# Mutating an antibody Fv against a MafI family immunity protein

Target, a MafI family immunity protein from an Acidimicrobiia bacterium (possibly a single domain): MECSTSLAGVSDPCGLNGCALPWSSCDTGGMSAVDYDDLRGRLMALLIGFGDRLTAEQSRLGHEFLDHNELGLALEIMADWLAEDSAAIADSEHDAMVRLAADMGMDDRVVRVLGDIPRSG

Starting antibody Fv: VH: EVQLVESGPGLVKPSETLSLTCTVSRFLISLLYWTWIRQPPGKGLEWIGGIDRSGSTYYSSWAKSRVTISVDTSKNQFSLKLSSVTAADTAVYYCARGHNISPRLYSRFDLWGQGTLVTVSS VL: DIQMTQSPSSLSASVGDRVTITCQSIKSIGSIIVGWYQQKPGKAPKLLIYEASTLQSGVPSRFSGSGSGTDFTLTISSLQPEDFATYYCAGYLSSSVPTTFGQGTKVEIK

Structure prediction before any mutation:
């Protein structure tokens, strides 16, 4: 059911280019390479933006995870570090991390851990 | 896909040193935490110890006097040495990936080698 | 090092049964964090649950974990043919690294 695809809306036989449901949940095929670059950039922006809320060692390890495409692990551990240190995050930072978890198909654990992190607004 | 493979002699004489190496593929060993777990035939799992990215080692109470775990980042490998072996050390030895970067995850062993049997016999 | 005691040591069950395995710490100074592992003959253990109740990615939702303090439970809501295996808990104190496995629970076909 791989669609013809560089051109959306072509023919329904291939089906459902984005699949079943909201386009956001769709096909995996043609999106995977773009998704990795986009996901890494968004994660890197968060990592840099946390600044002093992470230790120098934590920041360096986060960069290493991202450099080696361990994107899910990077998100998971940033959430754990912020929760363990009770480092407050903005609502926009929280929402960005929740959206990243969803975009990467991660389980509920990251969202639960994010709920333990204080909010600064 | 990330893989862990144990290697080393399958037969070790009593009183000698058991020596195993775990080779990690498609994951930089310096990123996480690495452990050795063994299972005597017909018995349960027994955690031996592990090593983290800083080179710090952790051992079960029984292992402290006989076990050395080390890492070679240039080869992406980590190793187990168990000295003064007896028949009680006959077991399948597994290497496994762990997560000591958060206190919540220290025993999340999410990736295991296939195991290698080491027999201690004359 | 803490000690983890599993019960039962073995059980027999049929496909479709609800199976419950418990793991109990004998010593608790601080918070105990538990994971659950499945092992089939000749194979390496496979992580099912960590942090007491978090399902590892790729593990079927019929597996669940619960518990806190010193008492922890693995439940299989509807046993499947591929679930006949030996199950281990593994626990550690949150302030420490050394881990202890329970002695295992063999789930056999009836």
């Amino acid at each position: 059911m791989e669609c013809s695809t560089s051109l959306a809306g072509v023919s329904d036989p291939c089906g459902l280019n984005g699949c079943a449901l909201p386009w956001s949940s769709c096909d995996t095929g043609g999106m995977s390479a773009v998704d990795y670059d986009d996901l890494r950039g968004r994660l890197m922006a968060l990592l840099i933006g946390f600044g002093d809320r992470l230790t120098a060692e934590q920041s360096r390890l986060g960069h290493e995870f991202l450099d080696h495409n361990e994107l899910g692990l990077a998100l998971e551990i940033m959430a754990d570090w912020l929760a363990e240190d009770s480092a407050a995050i903005a609502d926009s930072e929280h929402d960005a991390m929740v959206r990243l978890a969803a975009d990467m198909g991660m389980d509920d654990r990251v969202v639960r851990v994010l709920g333990d992190i204080p909010r600064s607004g | 896909e990330v893989q862990l493979v144990e290697s080393g002699p399958g037969l070790v004489k009593p009183s000698e040193t058991l020596s195993l190496t775990c080779t990690v593929s498609r994951f930089l060993i310096s990123l996480l935490y690495w452990t050795w777990i063994r299972q005597p035939p017909g018995k349960g799992l027994e955690w031996i110890g592990g090593i983290d990215r800083s080179g710090s080692t952790y051992y079960s109470s029984w292992a402290k006097s006989r076990v050395t775990i080390s890492v070679d980042t240039s080869k992406n490998q980590f190793s187990l040495k168990l000295s003064s072996v007896t028949a009680a050390d006959t077991a399948v030895y597994y290497c496994a990936r762990g997560h000591n970067i958060s206190p919540r995850l220290y025993s999340r062993f999410d990736l295991w080698g296939q195991g290698t049997l080491v027999t201690v016999s004359s | 090092d803490i000690q983890m005691t599993q019960s039962p040591s073995s059980l027999s069950a049929s496909v479709g049964d609800r199976v419950t395995i418990t793991c109990q710490s004998i010593k608790s100074i601080g918070s105990i964090i538990v994971g659950w592992y499945q092992q089939k003959p000749g194979k390496a253990p496979k992580l099912l649950i960590y942090e007491a109740s978090t399902l590892q990615s790729g593990v079927p939702s019929r597996f669940s974990g619960s518990g806190s303090g010193t008492d922890f439970t693995l439940t299989i809501s509807s046993l499947q043919p591929e679930d006949f295996a030996t199950y281990y808990c593994a626990g550690y104190l949150s302030s420490s690294v050394p881990t202890t496995f329970g002695q295992g629970t063999k789930v056999e076909i009836k």

The site is largely helical. The target's Leu61, Phe65, Leu73, Ile77 and Trp81 offer hydrophobic surface among acidic residues such as Glu57, Glu64, Glu76, Asp80 and Glu84. The heavy-chain loops cover this region, while the light chain meets target Arg109.

Residues are numbered sequentially along each chain, not by an antibody scheme. All structures and binding changes here are computed, and none is measured in the lab. Each round mutates the parent, meaning the best design so far.

## Round 1: heavy-chain R53D

Is binding impaired by heavy-chain R53D, in CDR-H2?

Prediction: Yes, severely. The parent's Arg53 forms salt bridges with target Glu57 and Glu64 and rests against Leu61, though it also lies near the like-charged Arg60. The variant cannot be placed reliably, but an aspartate would plausibly be repelled by the two glutamates. The starting design remains the parent.

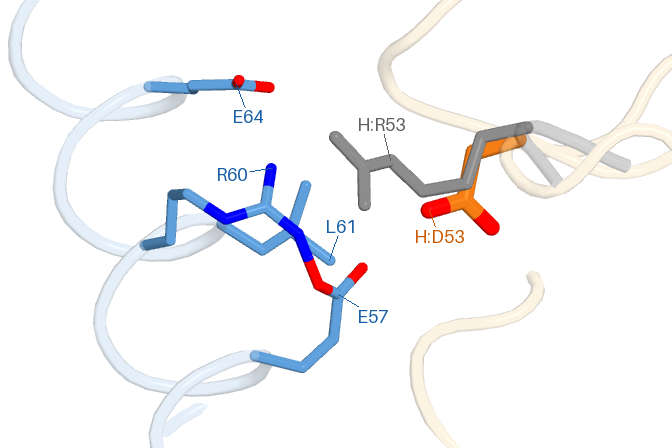
Heavy-chain R53D overlaid on the parent's pose, with the old side chain gray, the new one orange, and target Glu57, Arg60, Leu61 and Glu64 blue. In every panel, a dashed line is a polar contact in that particular model; only those that persist from model to model count as bonds in the text.

## Round 2: heavy-chain L28S/L31I

Would heavy-chain L28S/L31I, in CDR-H1, help or hurt the interaction?

Prediction: Hurt. The parent's Leu28 lies against target His68, and its Leu31 against target Glu64 and Phe65. Serine offers less nonpolar surface and isoleucine branches closer to the backbone, so either might loosen that fit. The variant's pose is uncertain, and the two effects cannot be separated. Neither mutation is kept.

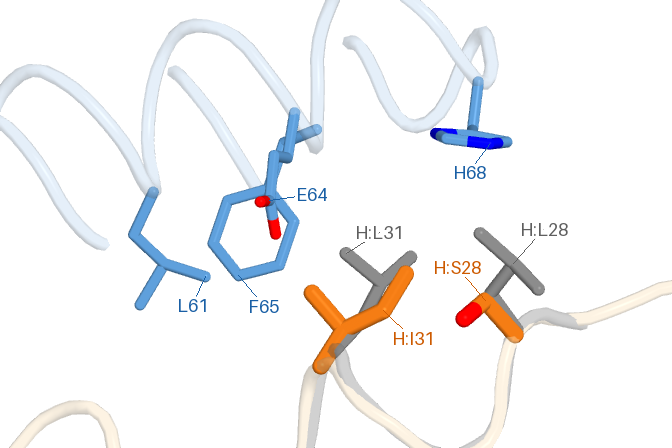
Heavy-chain L28S/L31I overlaid on the parent's pose, near target Glu64, Phe65 and His68.

## Round 3: heavy-chain R53Y

Is binding lower or higher after heavy-chain R53Y?

Prediction: Higher. The pose shifts, and tyrosine lies against target Glu57 and Leu61. Both salt bridges disappear, but so does the positive charge near target Arg60. A neutral ring may suit this mix of charges and hydrophobic surface better than either charge does. R53Y joins the parent.

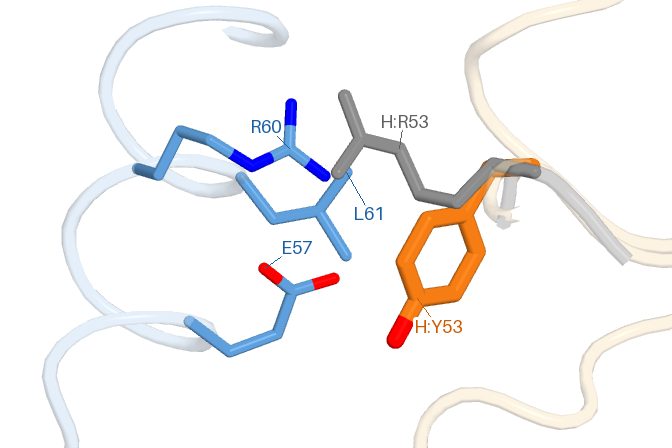
Heavy-chain R53Y near target Glu57, Arg60 and Leu61, with the old binder overlaid on the new pose.

## Round 4: heavy-chain R108N

Would the heavy-chain R108N variant bind less well than the parent?

Prediction: Yes, less well. Arg108 in CDR-H3 forms a salt bridge with target Glu76, whereas asparagine finds no lasting partner. It probably lacks both the reach and the charge. The arginine stays.

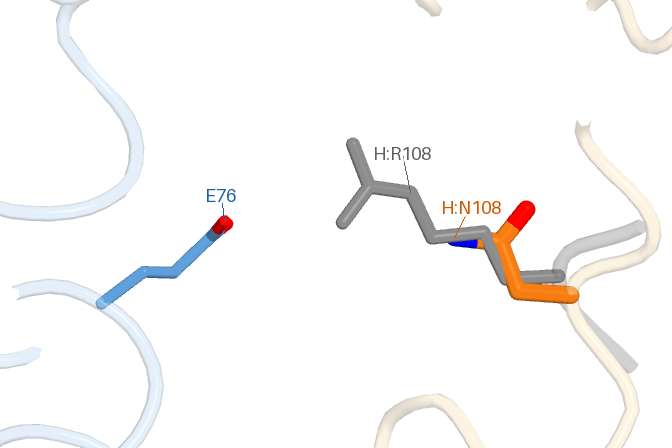
Heavy-chain R108N and target Glu76.

## Round 5: heavy-chain I101V

How does heavy-chain I101V, in CDR-H3, rate as a change to binding?

Prediction: Beneficial, most likely. The parent's isoleucine contacts target Phe65, Ile77 and Trp81. Valine sits against target Leu61 and Ile77 and keeps the backbone hydrogen bond to Trp81. New hydrogen bonds link heavy-chain Ser102 to target Asp80 and light-chain Thr54 to target Arg112. The smaller side chain may let the loop settle more comfortably. I101V is carried forward.

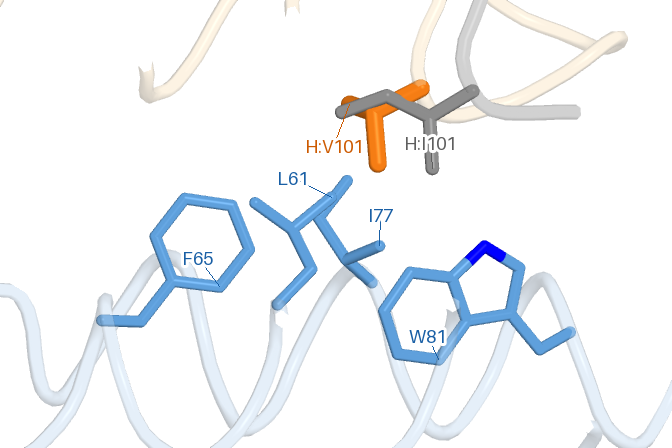
Heavy-chain I101V among target Leu61, Phe65, Ile77 and Trp81.

## Round 6: heavy-chain L28Y/light-chain Y50E

Is binding impaired by heavy-chain L28Y/light-chain Y50E?

Prediction: Not at all; it's enhanced. Heavy-chain Tyr28 keeps leucine's contact with target His68 and also reaches Trp23. In the light-chain framework, Glu50 forms a salt bridge with target Arg109, against which tyrosine had simply rested.

The pose shifts too. Heavy-chain Leu31 gains target His68, and heavy-chain Arg108 approaches the like-charged target Arg109. Contacts lapse between heavy-chain Tyr53 and target Glu57, heavy-chain Arg104 and target Glu84, and light-chain Thr54 and target Arg112. Broader aromatic packing, the new charge pair or both could explain the gain. Both mutations enter the parent.

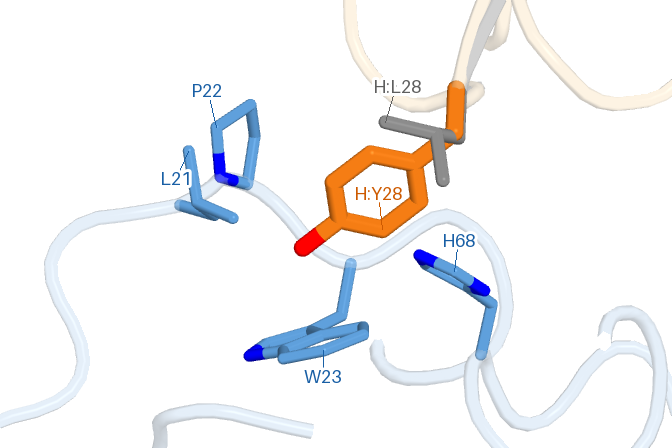
Heavy-chain L28Y near target Trp23 and His68, with the old binder overlaid on the new pose.

## Round 7: heavy-chain R104G

Would heavy-chain R104G, in CDR-H3, help or hurt the interaction?

Prediction: Hurt, badly. The parent's Arg104 lies against target Asp80 and forms a salt bridge with Asp116. No trustworthy pose emerges for the variant, but glycine has no side chain for either job and may also make the loop floppier. The parent is unchanged.

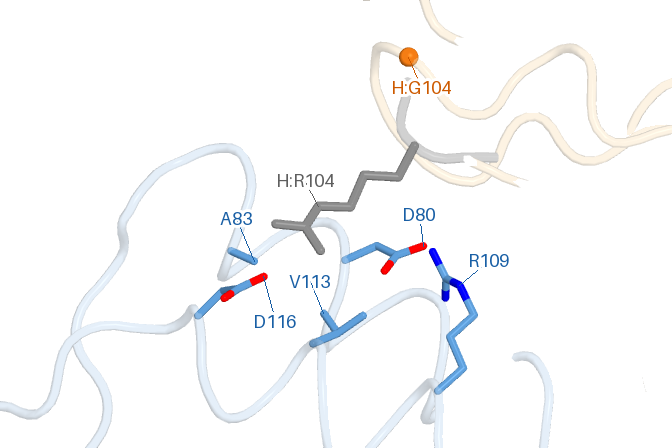
Heavy-chain R104G overlaid on the parent's pose, near target Asp80, Val113 and Asp116.

## Round 8: heavy-chain R104Y

Is binding lower or higher after heavy-chain R104Y?

Prediction: Much lower. Tyrosine still contacts target Asp80 and adds a hydrogen bond to Glu84, but the salt bridge to Asp116 is gone. In the shifted pose, heavy-chain Phe27 loses target Leu73. Since neither glycine nor a bulky ring substitutes, arginine's charge and reach probably matter. Arg104 stays in the parent.

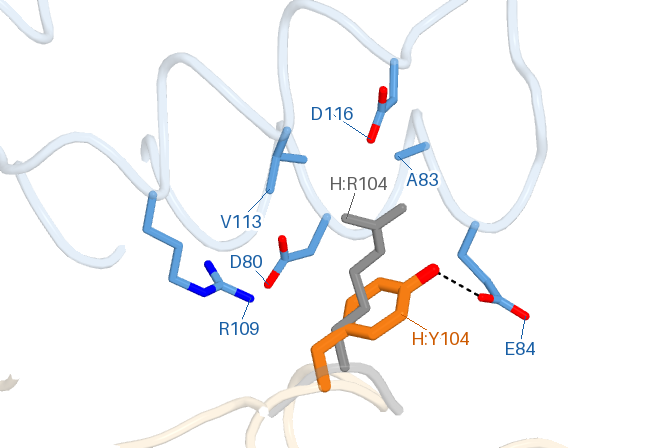
Heavy-chain R104Y near target Asp80, Glu84 and Asp116.

## Round 9: heavy-chain F27L

Would the heavy-chain F27L variant bind less well than the parent?

Prediction: Yes, far less well. Phe27 in CDR-H1 rests on target Glu70 and Leu73, while leucine makes no consistent contact. The binder shifts, and heavy-chain Val101 loses target Leu61. Hydrophobicity alone seems insufficient without the ring's size and flat face. F27L is dropped.

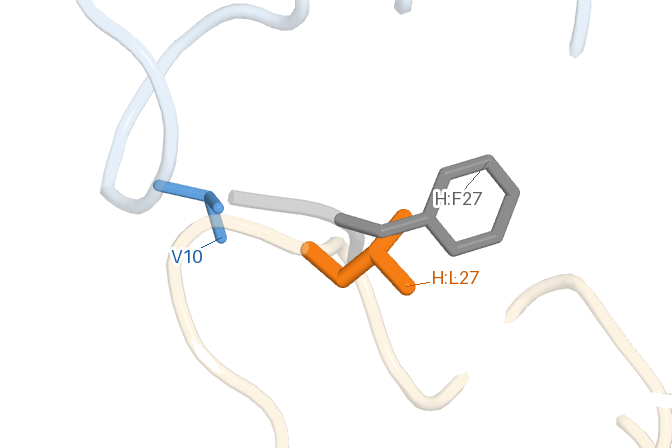
Heavy-chain F27L and target Val10, with the old binder overlaid on the new pose.

## Round 10: heavy-chain L105V

How does heavy-chain L105V, in CDR-H3, rate as a change to binding?

Prediction: Harmful, most likely. Leucine only grazes target Ile77, Asp80 and Arg109, and valine grazes the last two. Such faint contacts explain little. However, the pose moves and heavy-chain Val101 loses target Leu61, so the leucine may help position the loop. It is retained.

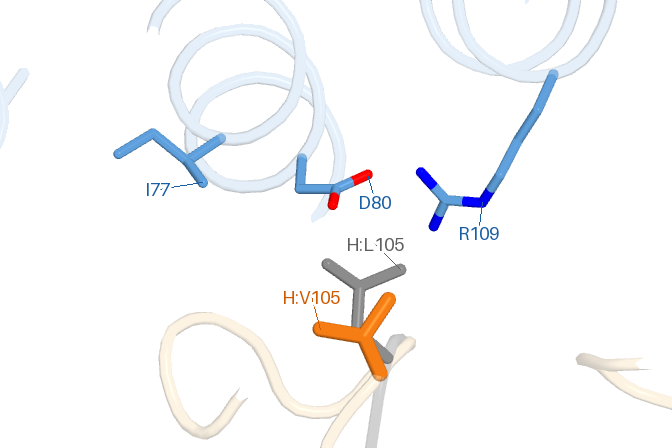
Heavy-chain L105V beside target Ile77, Asp80 and Arg109.

## Round 11: light-chain S57N

Is binding impaired by light-chain S57N, in CDR-L2?

Prediction: No, it's preserved. Both small polar residues merely brush target Asp107, which suggests a peripheral position. Light-chain Thr54 regains its hydrogen bond to target Arg112, but it also does so in rounds 8 to 10, making that bond a poor guide. The parent keeps serine.

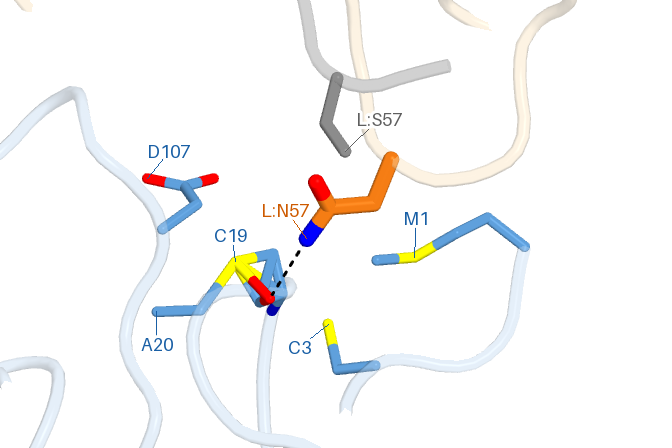
Light-chain S57N with target Met1, Cys3, Cys19, Ala20 and Asp107.

## Round 12: heavy-chain L31Y

Would heavy-chain L31Y help or hurt the interaction?

Prediction: Hurt, by a wide margin. Leucine fits against target Glu64, Phe65 and His68, and tyrosine keeps only the first two. As the pose shifts, heavy-chain Tyr53 regains target Glu57, but heavy-chain Val101 loses target Leu61. The ring may be too large to fit without displacing the binder. L31Y is discarded.

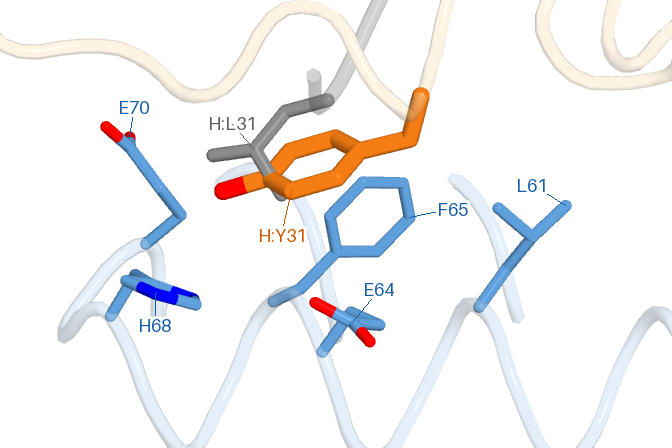
Heavy-chain L31Y near target Leu61, Glu64, Phe65 and His68.

## Round 13: heavy-chain P103E

Is binding lower or higher after heavy-chain P103E, in CDR-H3?

Prediction: Neither; essentially the same. Like proline, glutamate lies against target Glu84. It adds a backbone hydrogen bond there, and heavy-chain Arg104 picks up target Val113. These gains may be offset by bringing two negative charges together. The parent keeps proline.

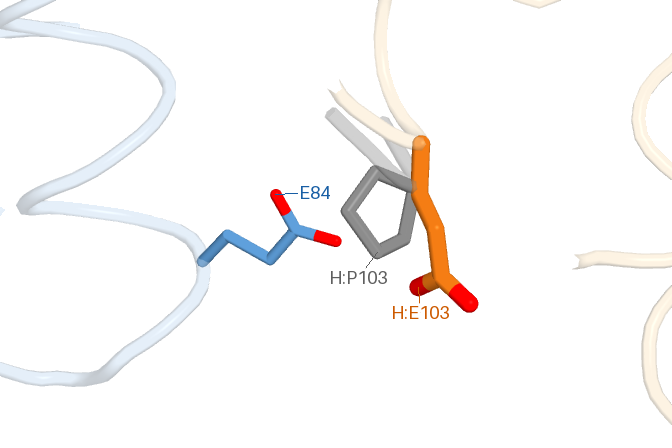
Heavy-chain P103E beside target Glu84.

## Round 14: heavy-chain Y28R

Would the heavy-chain Y28R variant bind less well than the parent?

Prediction: Yes, less well. Arginine stays against target His68 and hydrogen-bonds to it, but lacks tyrosine's contact with Trp23. Heavy-chain Leu31 also loses target His68. The new bond apparently does not repay the lost packing, and the tyrosine stays.

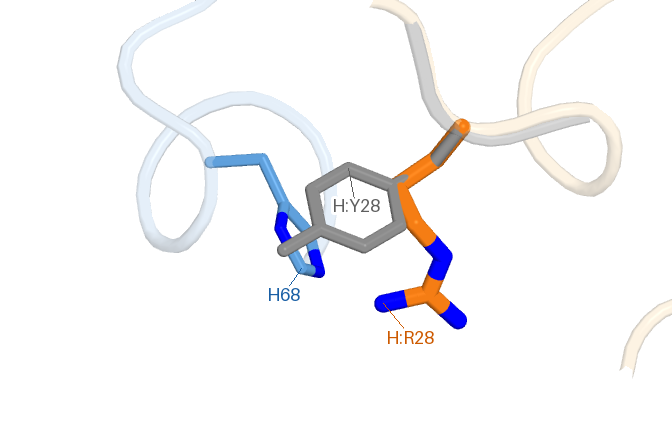
Heavy-chain Y28R and target His68, with the old binder overlaid on the new pose.

## Round 15: heavy-chain L105Y

How does heavy-chain L105Y rate as a change to binding?

Prediction: Very harmful, most likely. Where leucine only skims the surface, tyrosine presses against target Asp80 and hydrogen-bonds to it. Its heavy-chain neighbors lose out: Val101 leaves target Leu61, Ser102 no longer rests on target Asp80, and Arg104 loses its salt bridge to target Asp116. The ring seems to gain its own contact by disturbing the loop. L105Y is not kept.

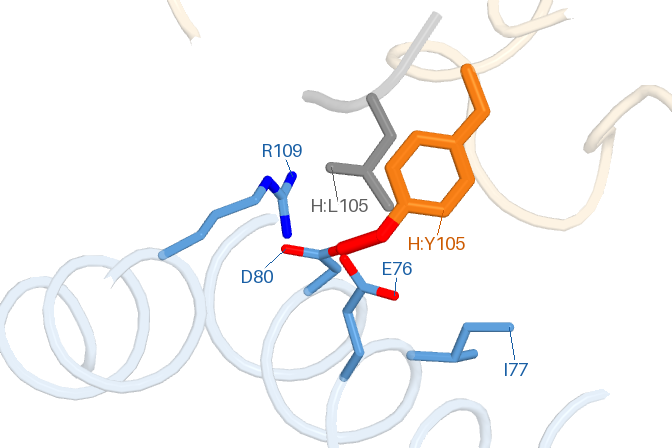
Heavy-chain L105Y among target Glu76, Ile77, Asp80 and Arg109.

## The final design

The best design is the parent from round 6, carrying heavy-chain L28Y/R53Y/I101V and light-chain Y50E. It is predicted to bind far better than the start, and its interface is modelled with confidence.

Final sequence: VH: EVQLVESGPGLVKPSETLSLTCTVSRFYISLLYWTWIRQPPGKGLEWIGGIDYSGSTYYSSWAKSRVTISVDTSKNQFSLKLSSVTAADTAVYYCARGHNVSPRLYSRFDLWGQGTLVTVSS VL: DIQMTQSPSSLSASVGDRVTITCQSIKSIGSIIVGWYQQKPGKAPKLLIEEASTLQSGVPSRFSGSGSGTDFTLTISSLQPEDFATYYCAGYLSSSVPTTFGQGTKVEIK

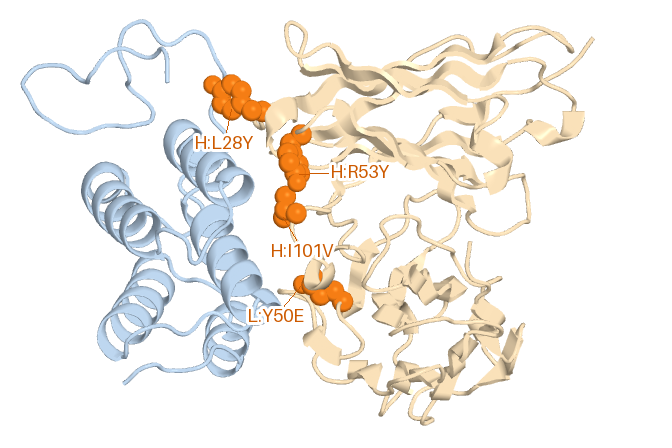
The final complex, with the target pale blue, the binder pale orange and the side chains that differ from the start as orange spheres.

## What does this target want from a binder?

Across the target's hydrophobic surface, the predictions favor uncharged side chains of well-matched size. On the heavy chain, that means aromatics at 27 (against target Glu70 and Leu73), 28 (target Trp23 and His68) and 53 (target Leu61). It also means leucine at 31, against target Phe65, and a compact valine at 101, against target Leu61 and Ile77.

Elsewhere they favor complementary charges. Heavy-chain Arg104 and Arg108 pair with target Asp116 and Glu76, respectively. Light-chain Glu50 and Glu51 both pair with target Arg109, although Y50E is never tested alone.

The predictions argue against an acid at heavy-chain 53, removing either of those arginines, trading the ring at heavy-chain 27 for leucine, or putting tyrosine at heavy-chain 31. They also favor leaving heavy-chain Leu105 alone: it hardly meets the target, yet both a smaller and a larger replacement are predicted to weaken binding.